The starting design is a 65-residue minibinder set against a CENP-V/GFA domain-containing protein from leotiomyceta, of which the target sequence may be a single domain.

Target sequence: MPTGSCLCGAIKVAYTGEPLHTAVCYCHDCRKMNNVQVFQIPKANFTVTQGEPKVYTKISDHGNEIHNHFCGACGTTLFRTGGSPLMKDNVGLRAGVLDDQSILDKPPAVEVYVDRRPQWIQPIENAVQLNSKYERV

Starting design: SIPQGLIVIKYNLLALADEEAERLQKEVQRSMQTGRVSRSLIRRLDRYFRRKGSRDGADSVKELQ

The predicted pose of the binder on its target:
């Protein structure tokens, strides 16, 4: 059972099974949060096992509420919920909170918003490349 | 592992985001969890993307076959 924690250890999370997929996202929100890699996990497989995250809610460009869950003590962002109705049953776990580095050694399946990728970052080999319109490039 | 085509299809449905896309997304998510894609789902995805004019979606469905 993979586990994760915030920087100070006050908040802990866990998930079961495999992620639906893994992605690196270059969208503006992900850039502002300094979080690049995301594991998409069914909500039924995800649990906050210790502590109580604070929540920052914003409205997406598509009019949906997005809930960013973070540690109020150390500022670590842990996961997001909400967004499109198509995503409402999933959690976007920030892969950087994972405790086991061997999980992170597996490359992501997708890069998304690649039209916003900084020019000095190379595309990840064998990952699907999607632009901000979710189209292959 | 989950076929890359299903991942792309999930994003193509997210971009279109209408009521039919929501129904299809639920079936796609089940297929991602089981690793199995029915011929019925493939046909409905193909019909949907062609009707919506999504070339990328239609191409992704062909890759599943």
């Amino acid at each position: 059972m993979p586990t994760g924690s915030c920087l100070c250890g006050a908040i802990k999370v866990a998930y079961t099974g495999e992620p639906l997929h893994t992605a690196v996202c270059y969208c503006h929100d992900c850039r502002k949060m300094n979080n690049v890699q995301v594991f998409q996990i069914p909500k039924a497989n995800f649990t906050v096992t210790q502590g109580e995250p604070k929540v920052y809610t914003k409205i997406s460009d598509h009019g949906n509420e997005i809930h960013n869950h973070f540690c109020g003590a150390c500022g670590t962002t842990l996961f997001r919920t909400g967004g499109s109705p198509l995503m409402k049953d999933n959690v976007g776990l920030r892969a950087g909170v994972l405790d086991d580095q061997s999980i992170l050694d597996k490359p992501p399946a997708v890069e998304v918003y690649v039209d916003r990728r900084p020019q000095w970052i190379q595309p990840i080999e064998n990952a699907v490349q999607l632009n901000s319109k979710y189209e292959r490039v | 592992s989950i076929p890359q085509g299903l991942i792309v299809i999930k994003y193509n449905l997210l971009a279109l985001a209408d009521e039919e896309a929501e129904r299809l997304q639920k079936e796609v998510q089940r297929s991602m969890q089981t690793g199995r894609v029915s011929r019925s789902l493939i046909r409905r995805l193909d019909r949907y993307f062609r009707r919506k004019g999504s070339r990328d979606g239609a191409d992704s469905v062909k890759e599943l076959q």

The binder's first helix lies across target residues His21, Met87, Val110, Leu130 and Tyr134. Its second helix meets the target's Leu20, Leu86 and Asn90, while its fourth reaches Glu135 and Arg136. Every structure and binding effect described here is computed rather than measured. Each trial makes one edit to the working design, which is the best design so far.

## Trial 1: Leu14Ile

Binder Leu14, in the first helix, rests against target Leu86, Met87 and Tyr134. Does it matter if Leu14Ile moves the side chain's branch closer to the backbone?

Result: Predicted binding is about the same, and Leu14 stays. Isoleucine reaches the same residues, which suggests that this hydrophobic patch accepts either shape.

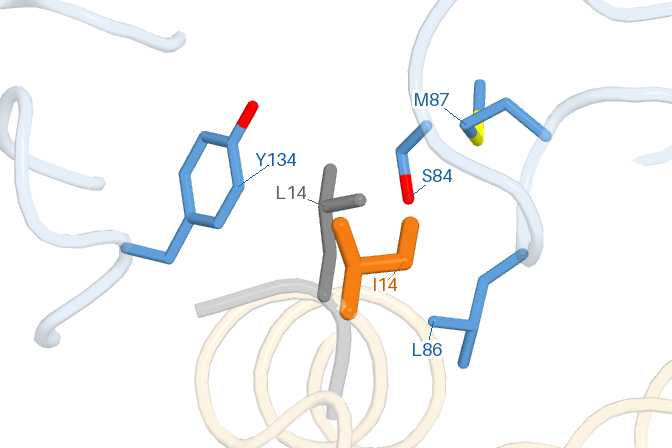
Leu14Ile, with the old side chain in gray, the new one in orange, and target Ser84, Leu86, Met87 and Tyr134 in blue. In every panel, a dashed line is a polar contact in that particular model; the text counts only contacts that most of the models share.

## Trial 2: Asp56Phe

In the binder's fourth helix, Asp56 lies against target Glu135 and Arg136 and hydrogen-bonds to the latter's backbone. What happens when Asp56Phe trades the acid for an aromatic ring?

Result: The predicted effect is neutral, so the edit is set aside. Phenylalanine touches only Glu135, and binder Val8 and Ser60 also lose their contacts with Arg136. These links to Arg136 may contribute little, or the ring may compensate for them.

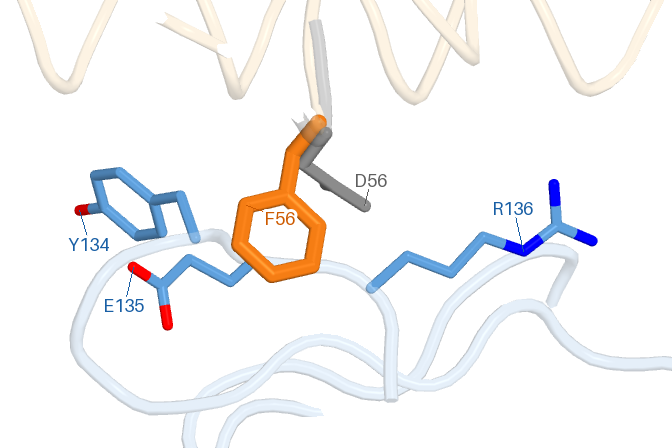
Asp56Phe beside target Tyr134, Glu135 and Arg136.

## Trial 3: Tyr11Leu

Tyr11, in the binder's first helix, hydrogen-bonds to target His21 and nestles among His21, Leu130 and Tyr134. How does the smaller, aliphatic side chain of Tyr11Leu fare?

Result: Predicted binding is far weaker, and Tyr11 is retained. The variant cannot be placed reliably on the target. Leucine probably cannot fill the space occupied by the ring, and it has no hydroxyl to offer.

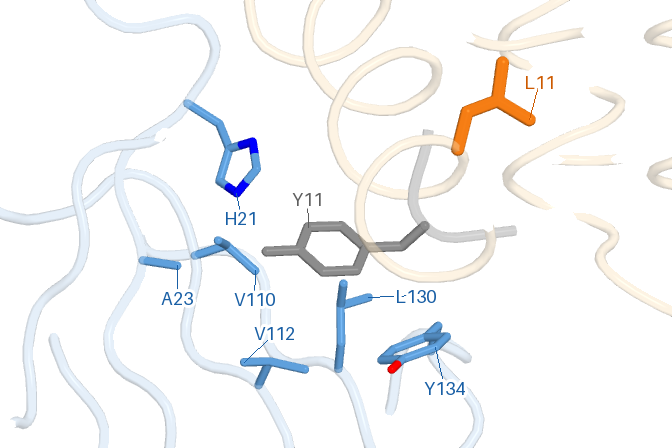
Tyr11Leu among target His21, Val110, Val112, Leu130 and Tyr134.

## Trial 4: Met32Phe

Binder Met32, in the second helix, leans on target Leu20. What does Met32Phe do by replacing a flexible chain with a rigid ring?

Result: Predicted binding is essentially unchanged, and methionine remains. The ring still meets Leu20, although binder Ile2, Ile7 and Val8 lose some packing and binder Lys26 approaches the like-charged target Lys88. Either hydrophobic side chain seems adequate here.

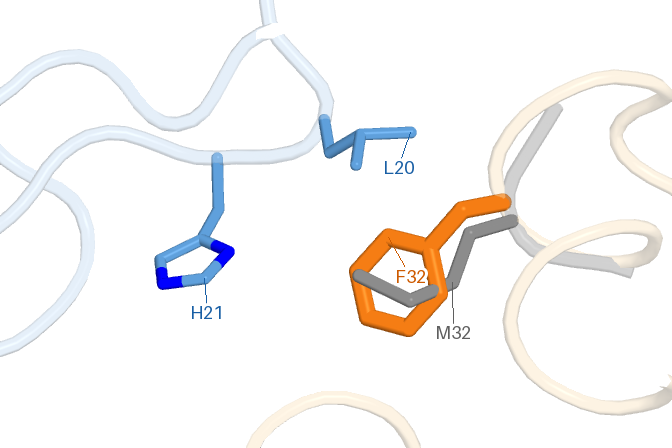
Met32Phe next to target Leu20 and His21.

## Trial 5: Glu63Lys

Glu63, in the binder's fourth helix, forms a salt bridge with target Arg136. What follows when Glu63Lys reverses its charge?

Result: The variant is expected to bind about as well, and it is not adopted. The salt bridge gives way to neighbouring positive charges. Perhaps water screens these flexible side chains enough that neither attraction nor repulsion counts for much.

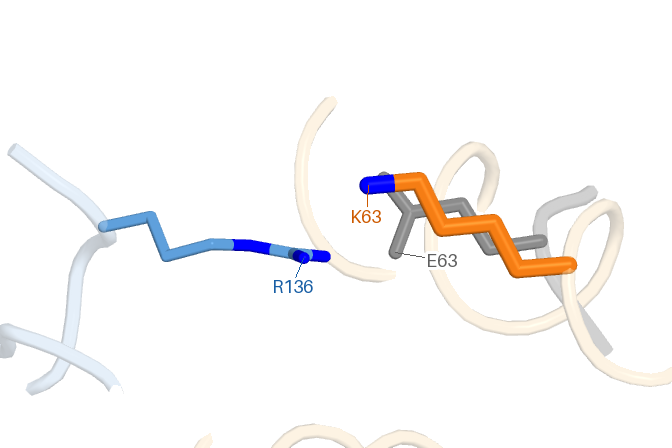
Glu63Lys with target Arg136.

## Trial 6: Ile7Gln

Binder Ile7, in the first helix, sits against target His21 and Val110. How does this spot respond to the polar amide of Ile7Gln?

Result: The variant is a poorer predicted binder, so Ile7 stays. Its position on the target is too uncertain for contacts to be read. A plausible cost is that the amide must shed water to lie against the nonpolar Val110.

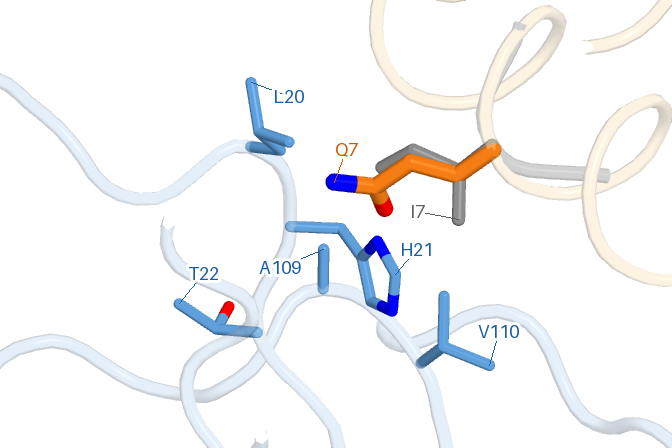
Ile7Gln near target Leu20, His21, Ala109 and Val110.

## Trial 7: Gln25Ile

Gln25, in the binder's second helix, touches Leu86 in a target loop. What comes of Gln25Ile, which exchanges an amide for a branched hydrocarbon?

Result: Predicted binding is stronger, and Gln25Ile enters the working design. Isoleucine keeps the contact with Leu86 and probably gives it a better-matched, nonpolar partner. The gain comes even though binder Lys26 now sits near target Lys88.

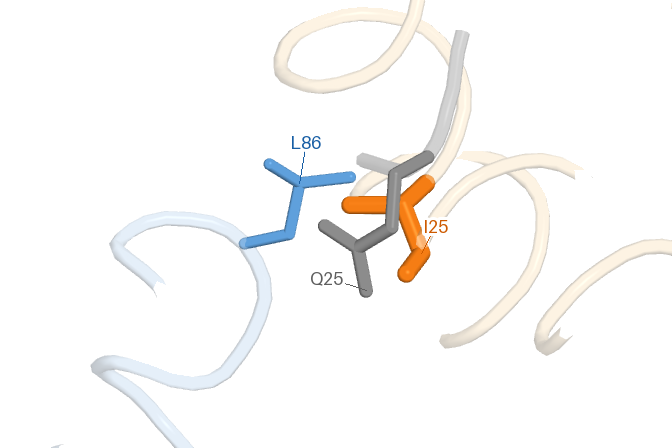
Gln25Ile beside target Leu86.

## Trial 8: Lys10Ala

In the working design, Lys10 of the first helix runs along target His21 and Met87 and hydrogen-bonds to His21. What if Lys10Ala trims it to a methyl group?

Result: The predicted effect is negative, and the edit is dropped. Alanine makes no lasting contact with the target, and a new salt bridge from binder Asp56 to target Arg136 does not make up the difference. Lysine's packing, its hydrogen bond or both appear to be useful.

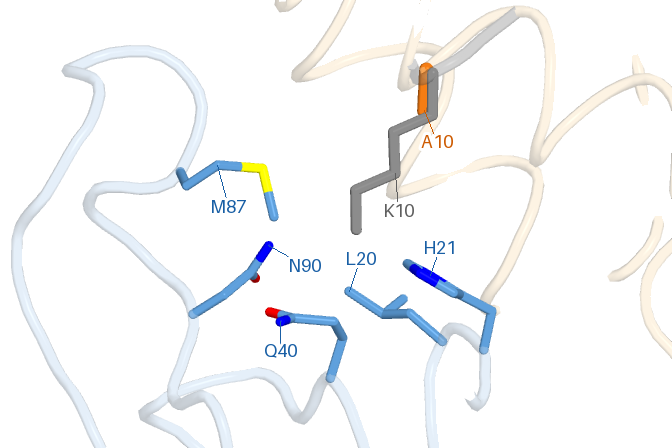
Lys10Ala with target His21, Gln40 and Met87.

## Trial 9: Glu63Asp

Binder Glu63 still pairs with target Arg136. Glu63Asp keeps the charge but shortens the side chain by one carbon, so how much does reach count?

Result: Predicted binding holds about level, and glutamate stays. Aspartate only grazes Arg136, and binder Asn12 loses its hydrogen bond to the backbone of target Tyr134. Together with Glu63Lys, this suggests that the salt bridge adds little.

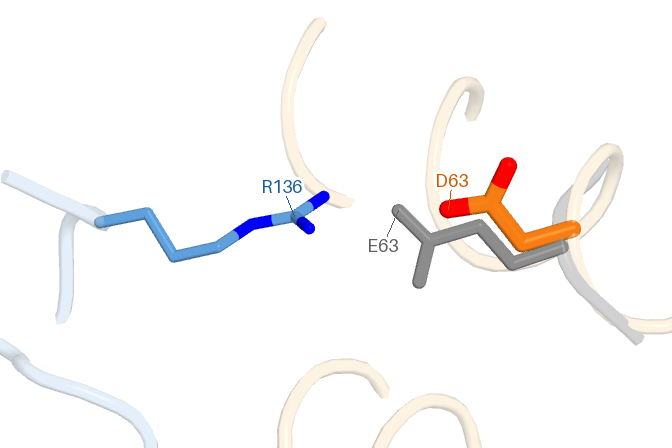
Glu63Asp near target Arg136.

## Trial 10: Tyr11Val

The ring of binder Tyr11 contacts target His21, Leu130 and Tyr134, with a hydrogen bond to His21. Where does Tyr11Val, with its compact branched side chain, leave the design?

Result: This is expected to be a much weaker binder, and tyrosine is kept. As with leucine, no dependable bound arrangement emerges. Hydrophobic character alone seems insufficient at this position without the size or flat face of a ring.

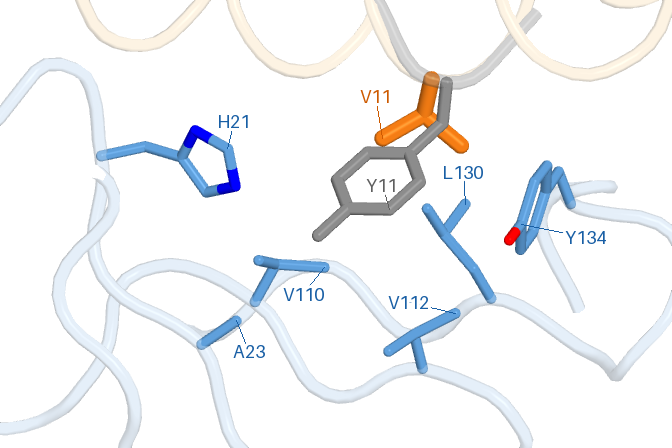
Tyr11Val, laid onto the earlier design's pose, among target His21, Val110, Val112, Leu130 and Tyr134.

## Trial 11: Ala21Val

Binder Ala21, in the second helix, only brushes target Leu86. What is the effect of adding hydrophobic bulk with Ala21Val?

Result: Predicted binding is weaker, so alanine remains. Valine does settle against Leu86, and binder Met32 gains contact with target His21, while binder Gln33 parts from target Pro42. The contacts do not clearly explain the loss, though valine's lower preference for helices may contribute.

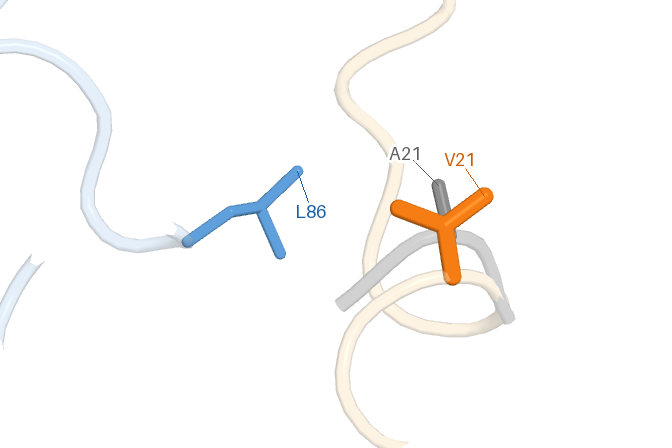
Ala21Val next to target Leu86.

## Trial 12: Ile7Leu

Binder Ile7 lies against target His21 and Val110. Ile7Leu preserves size and hydrophobicity while changing shape, so does the target tell the two apart?

Result: Leucine makes a poorer predicted binder and is not carried forward. It keeps both contacts and adds target Ala109 and Val128. Elsewhere, binder Val8 leaves Val128, binder Met32 leaves target Leu20, and binder Asn12 loses its hydrogen bond to target Tyr134. Isoleucine's shape may let the rest of the interface sit better.

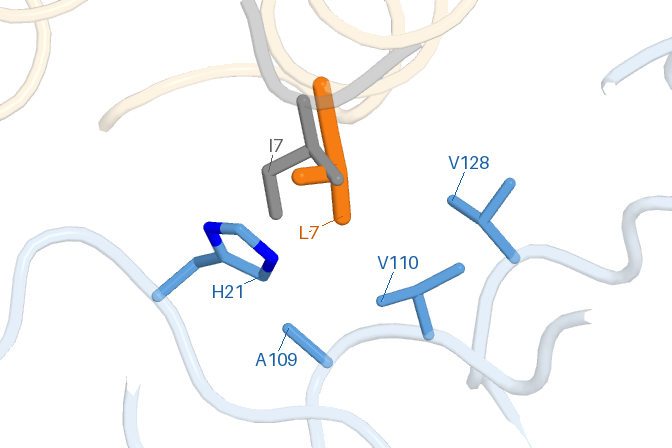
Ile7Leu among target His21, Ala109, Val110 and Val128.

## Trial 13: Ala17Phe

Ala17, in the loop after the binder's first helix, makes glancing contact with target Leu86. How does the design fare when Ala17Phe places a large ring there?

Result: The predicted effect is negative, and Ala17 stays. The ring rests on target Pro85 and Leu86, and binder Asp56 gains a salt bridge to target Arg136. However, binder Asn12 and Gln33 lose their respective links to target Tyr134 and Pro42, so making room for the ring may disturb the fit elsewhere.

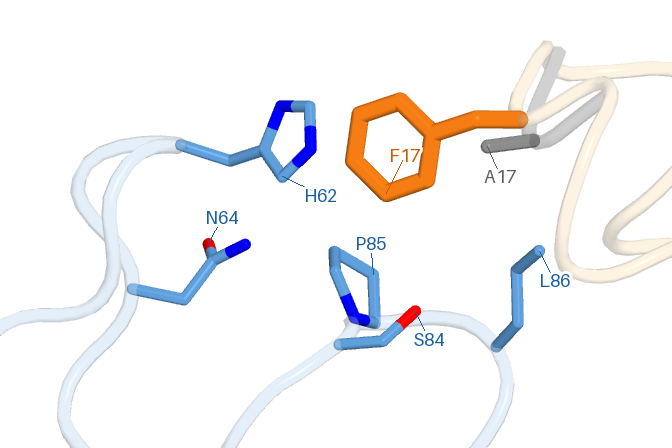
Ala17Phe near target His62, Asn64, Ser84, Pro85 and Leu86.

## Trial 14: Lys10Trp

Binder Lys10 offers a hydrogen bond to target His21 and lies alongside both His21 and Met87. What happens when Lys10Trp substitutes a broad, uncharged indole?

Result: The variant is a better predicted binder, and Lys10Trp joins Gln25Ile in the working design. Tryptophan covers His21 and Met87 and extends to target Gln40. Its broader surface probably outweighs the loss of the hydrogen bond and of some packing by binder Val8 and Gln33. That reading also fits alanine, which offers almost no surface.

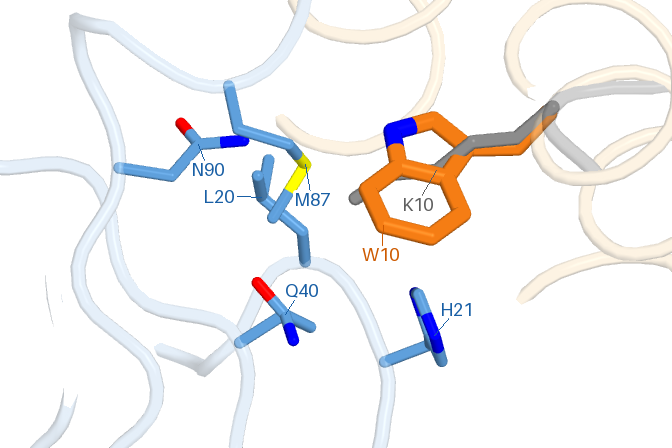
Lys10Trp with target His21, Gln40 and Met87.

## Trial 15: Leu14Ile

Binder Leu14 still touches target Leu86, Met87 and Tyr134, but now has Trp10 one helical turn away. Does Leu14Ile behave differently with this neighbour?

Result: Again the predicted effect is neutral, and leucine is retained. Isoleucine keeps the same partners, so the tolerance at this position appears to hold with either lysine or tryptophan nearby.

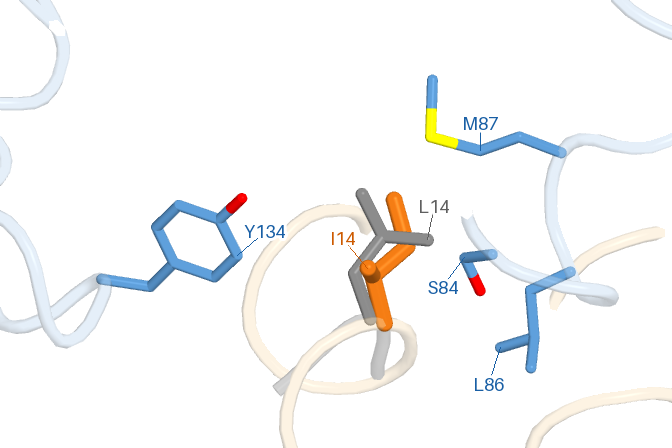
Leu14Ile beside target Ser84, Leu86, Met87 and Tyr134.

## Trial 16: Ser60Arg

Ser60, in the binder's fourth helix, now scarcely reaches target Arg136. What does the long, positively charged side chain of Ser60Arg bring?

Result: The variant is expected to be a weaker binder, and serine stays. Although binder Val8 regains target Val128, the new arginine lies close to Arg136. Repulsion is a likely cause, and the contrast with Glu63Lys suggests that its cost depends on where the charge sits.

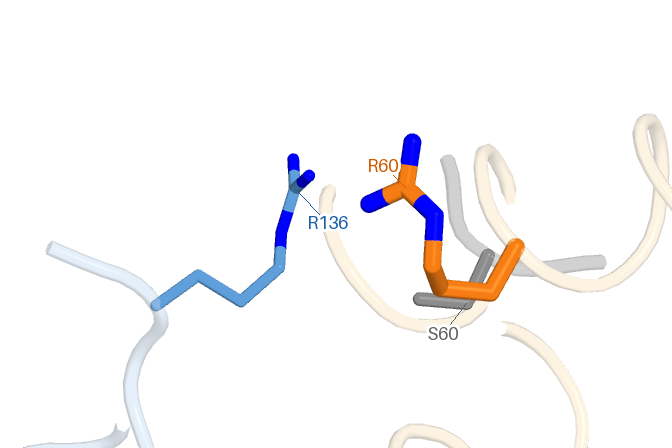
Ser60Arg next to target Arg136.

## Trial 17: Ile25Met

Binder Ile25 rests on target Leu86. How does Ile25Met, with a longer and unbranched side chain, compare?

Result: The predicted effect is positive, and Met25 replaces Ile25 in the working design. Leu86 remains the partner, so the contacts alone do not explain the gain. Methionine is nonpolar like isoleucine, but it may mould to Leu86 more easily and suit the helix better.

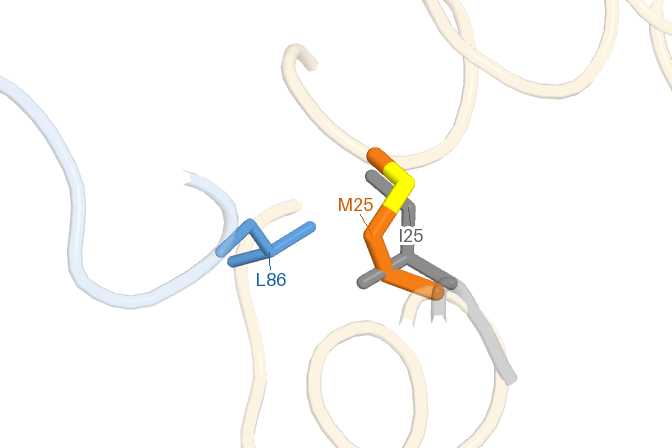
Ile25Met beside target Leu86.

## Trial 18: Tyr11Trp

In the working design, Tyr11 is now surrounded by target His21, Val110, Val112, Leu130 and Tyr134, without its earlier hydrogen bond. What follows when Tyr11Trp enlarges the ring?

Result: Predicted binding is about the same, so tyrosine stays. Tryptophan keeps Val112, Leu130 and Tyr134 but gives up His21 and Val110. Meanwhile binder Val8 meets target Val128, and binder Asp56 and Ser60 gain contacts with target Arg136. Set against leucine and valine, this suggests that a large aromatic side chain matters more than the hydroxyl.

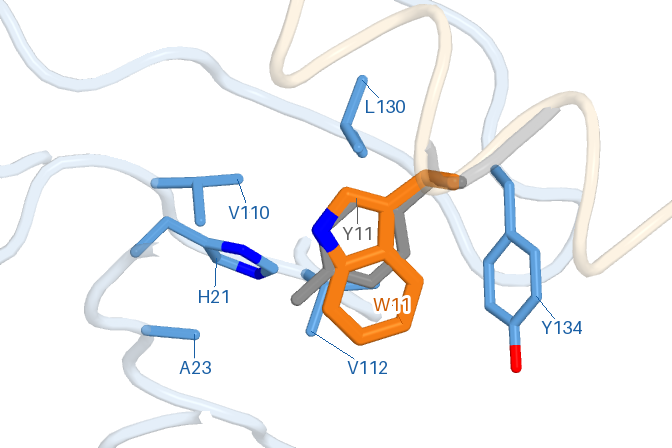
Tyr11Trp among target His21, Val110, Val112, Leu130 and Tyr134.

## The design and its target

The best design overall carries Lys10Trp and Gln25Met, the latter reached by way of isoleucine. Its predicted binding is far stronger than that of the starting design, and its interface is modelled with confidence.

Final design: SIPQGLIVIWYNLLALADEEAERLMKEVQRSMQTGRVSRSLIRRLDRYFRRKGSRDGADSVKELQ

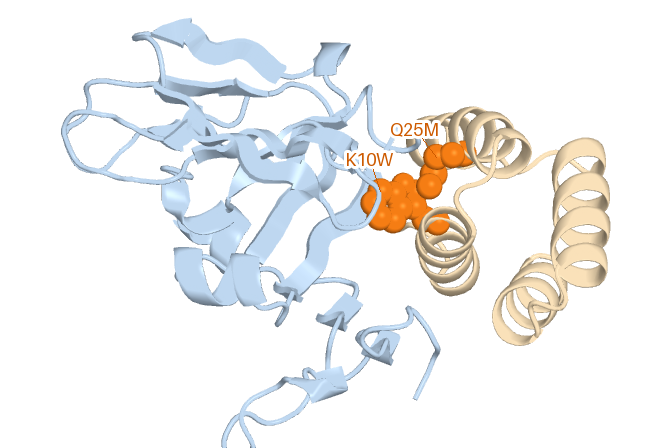
The whole final complex, with the target in pale blue, the binder in pale orange, and the changed side chains Trp10 and Met25 as orange spheres.

The predictions favor a binder whose first helix presents broad, largely nonpolar side chains. Position 11 needs a large aromatic residue, tyrosine or tryptophan, against target Val112, Leu130 and Tyr134. Among the residues tried, tryptophan does best at position 10, over target His21, Gln40 and Met87, and isoleucine does best at position 7, beside target His21 and Val110. In the second helix, position 25 favors a nonpolar partner for target Leu86, with methionine ahead of isoleucine.

There is more freedom at binder positions 14 and 32, which accept the hydrophobic substitutes tried, and at 56 and 63, whose polar links to target Arg136 seem dispensable. The predictions argue against smaller aliphatic residues at position 11, alanine at 10, glutamine or leucine at 7, and arginine at 60. They also disfavor phenylalanine at 17 and valine at 21, where extra contact with target Leu86 comes with weaker predicted binding.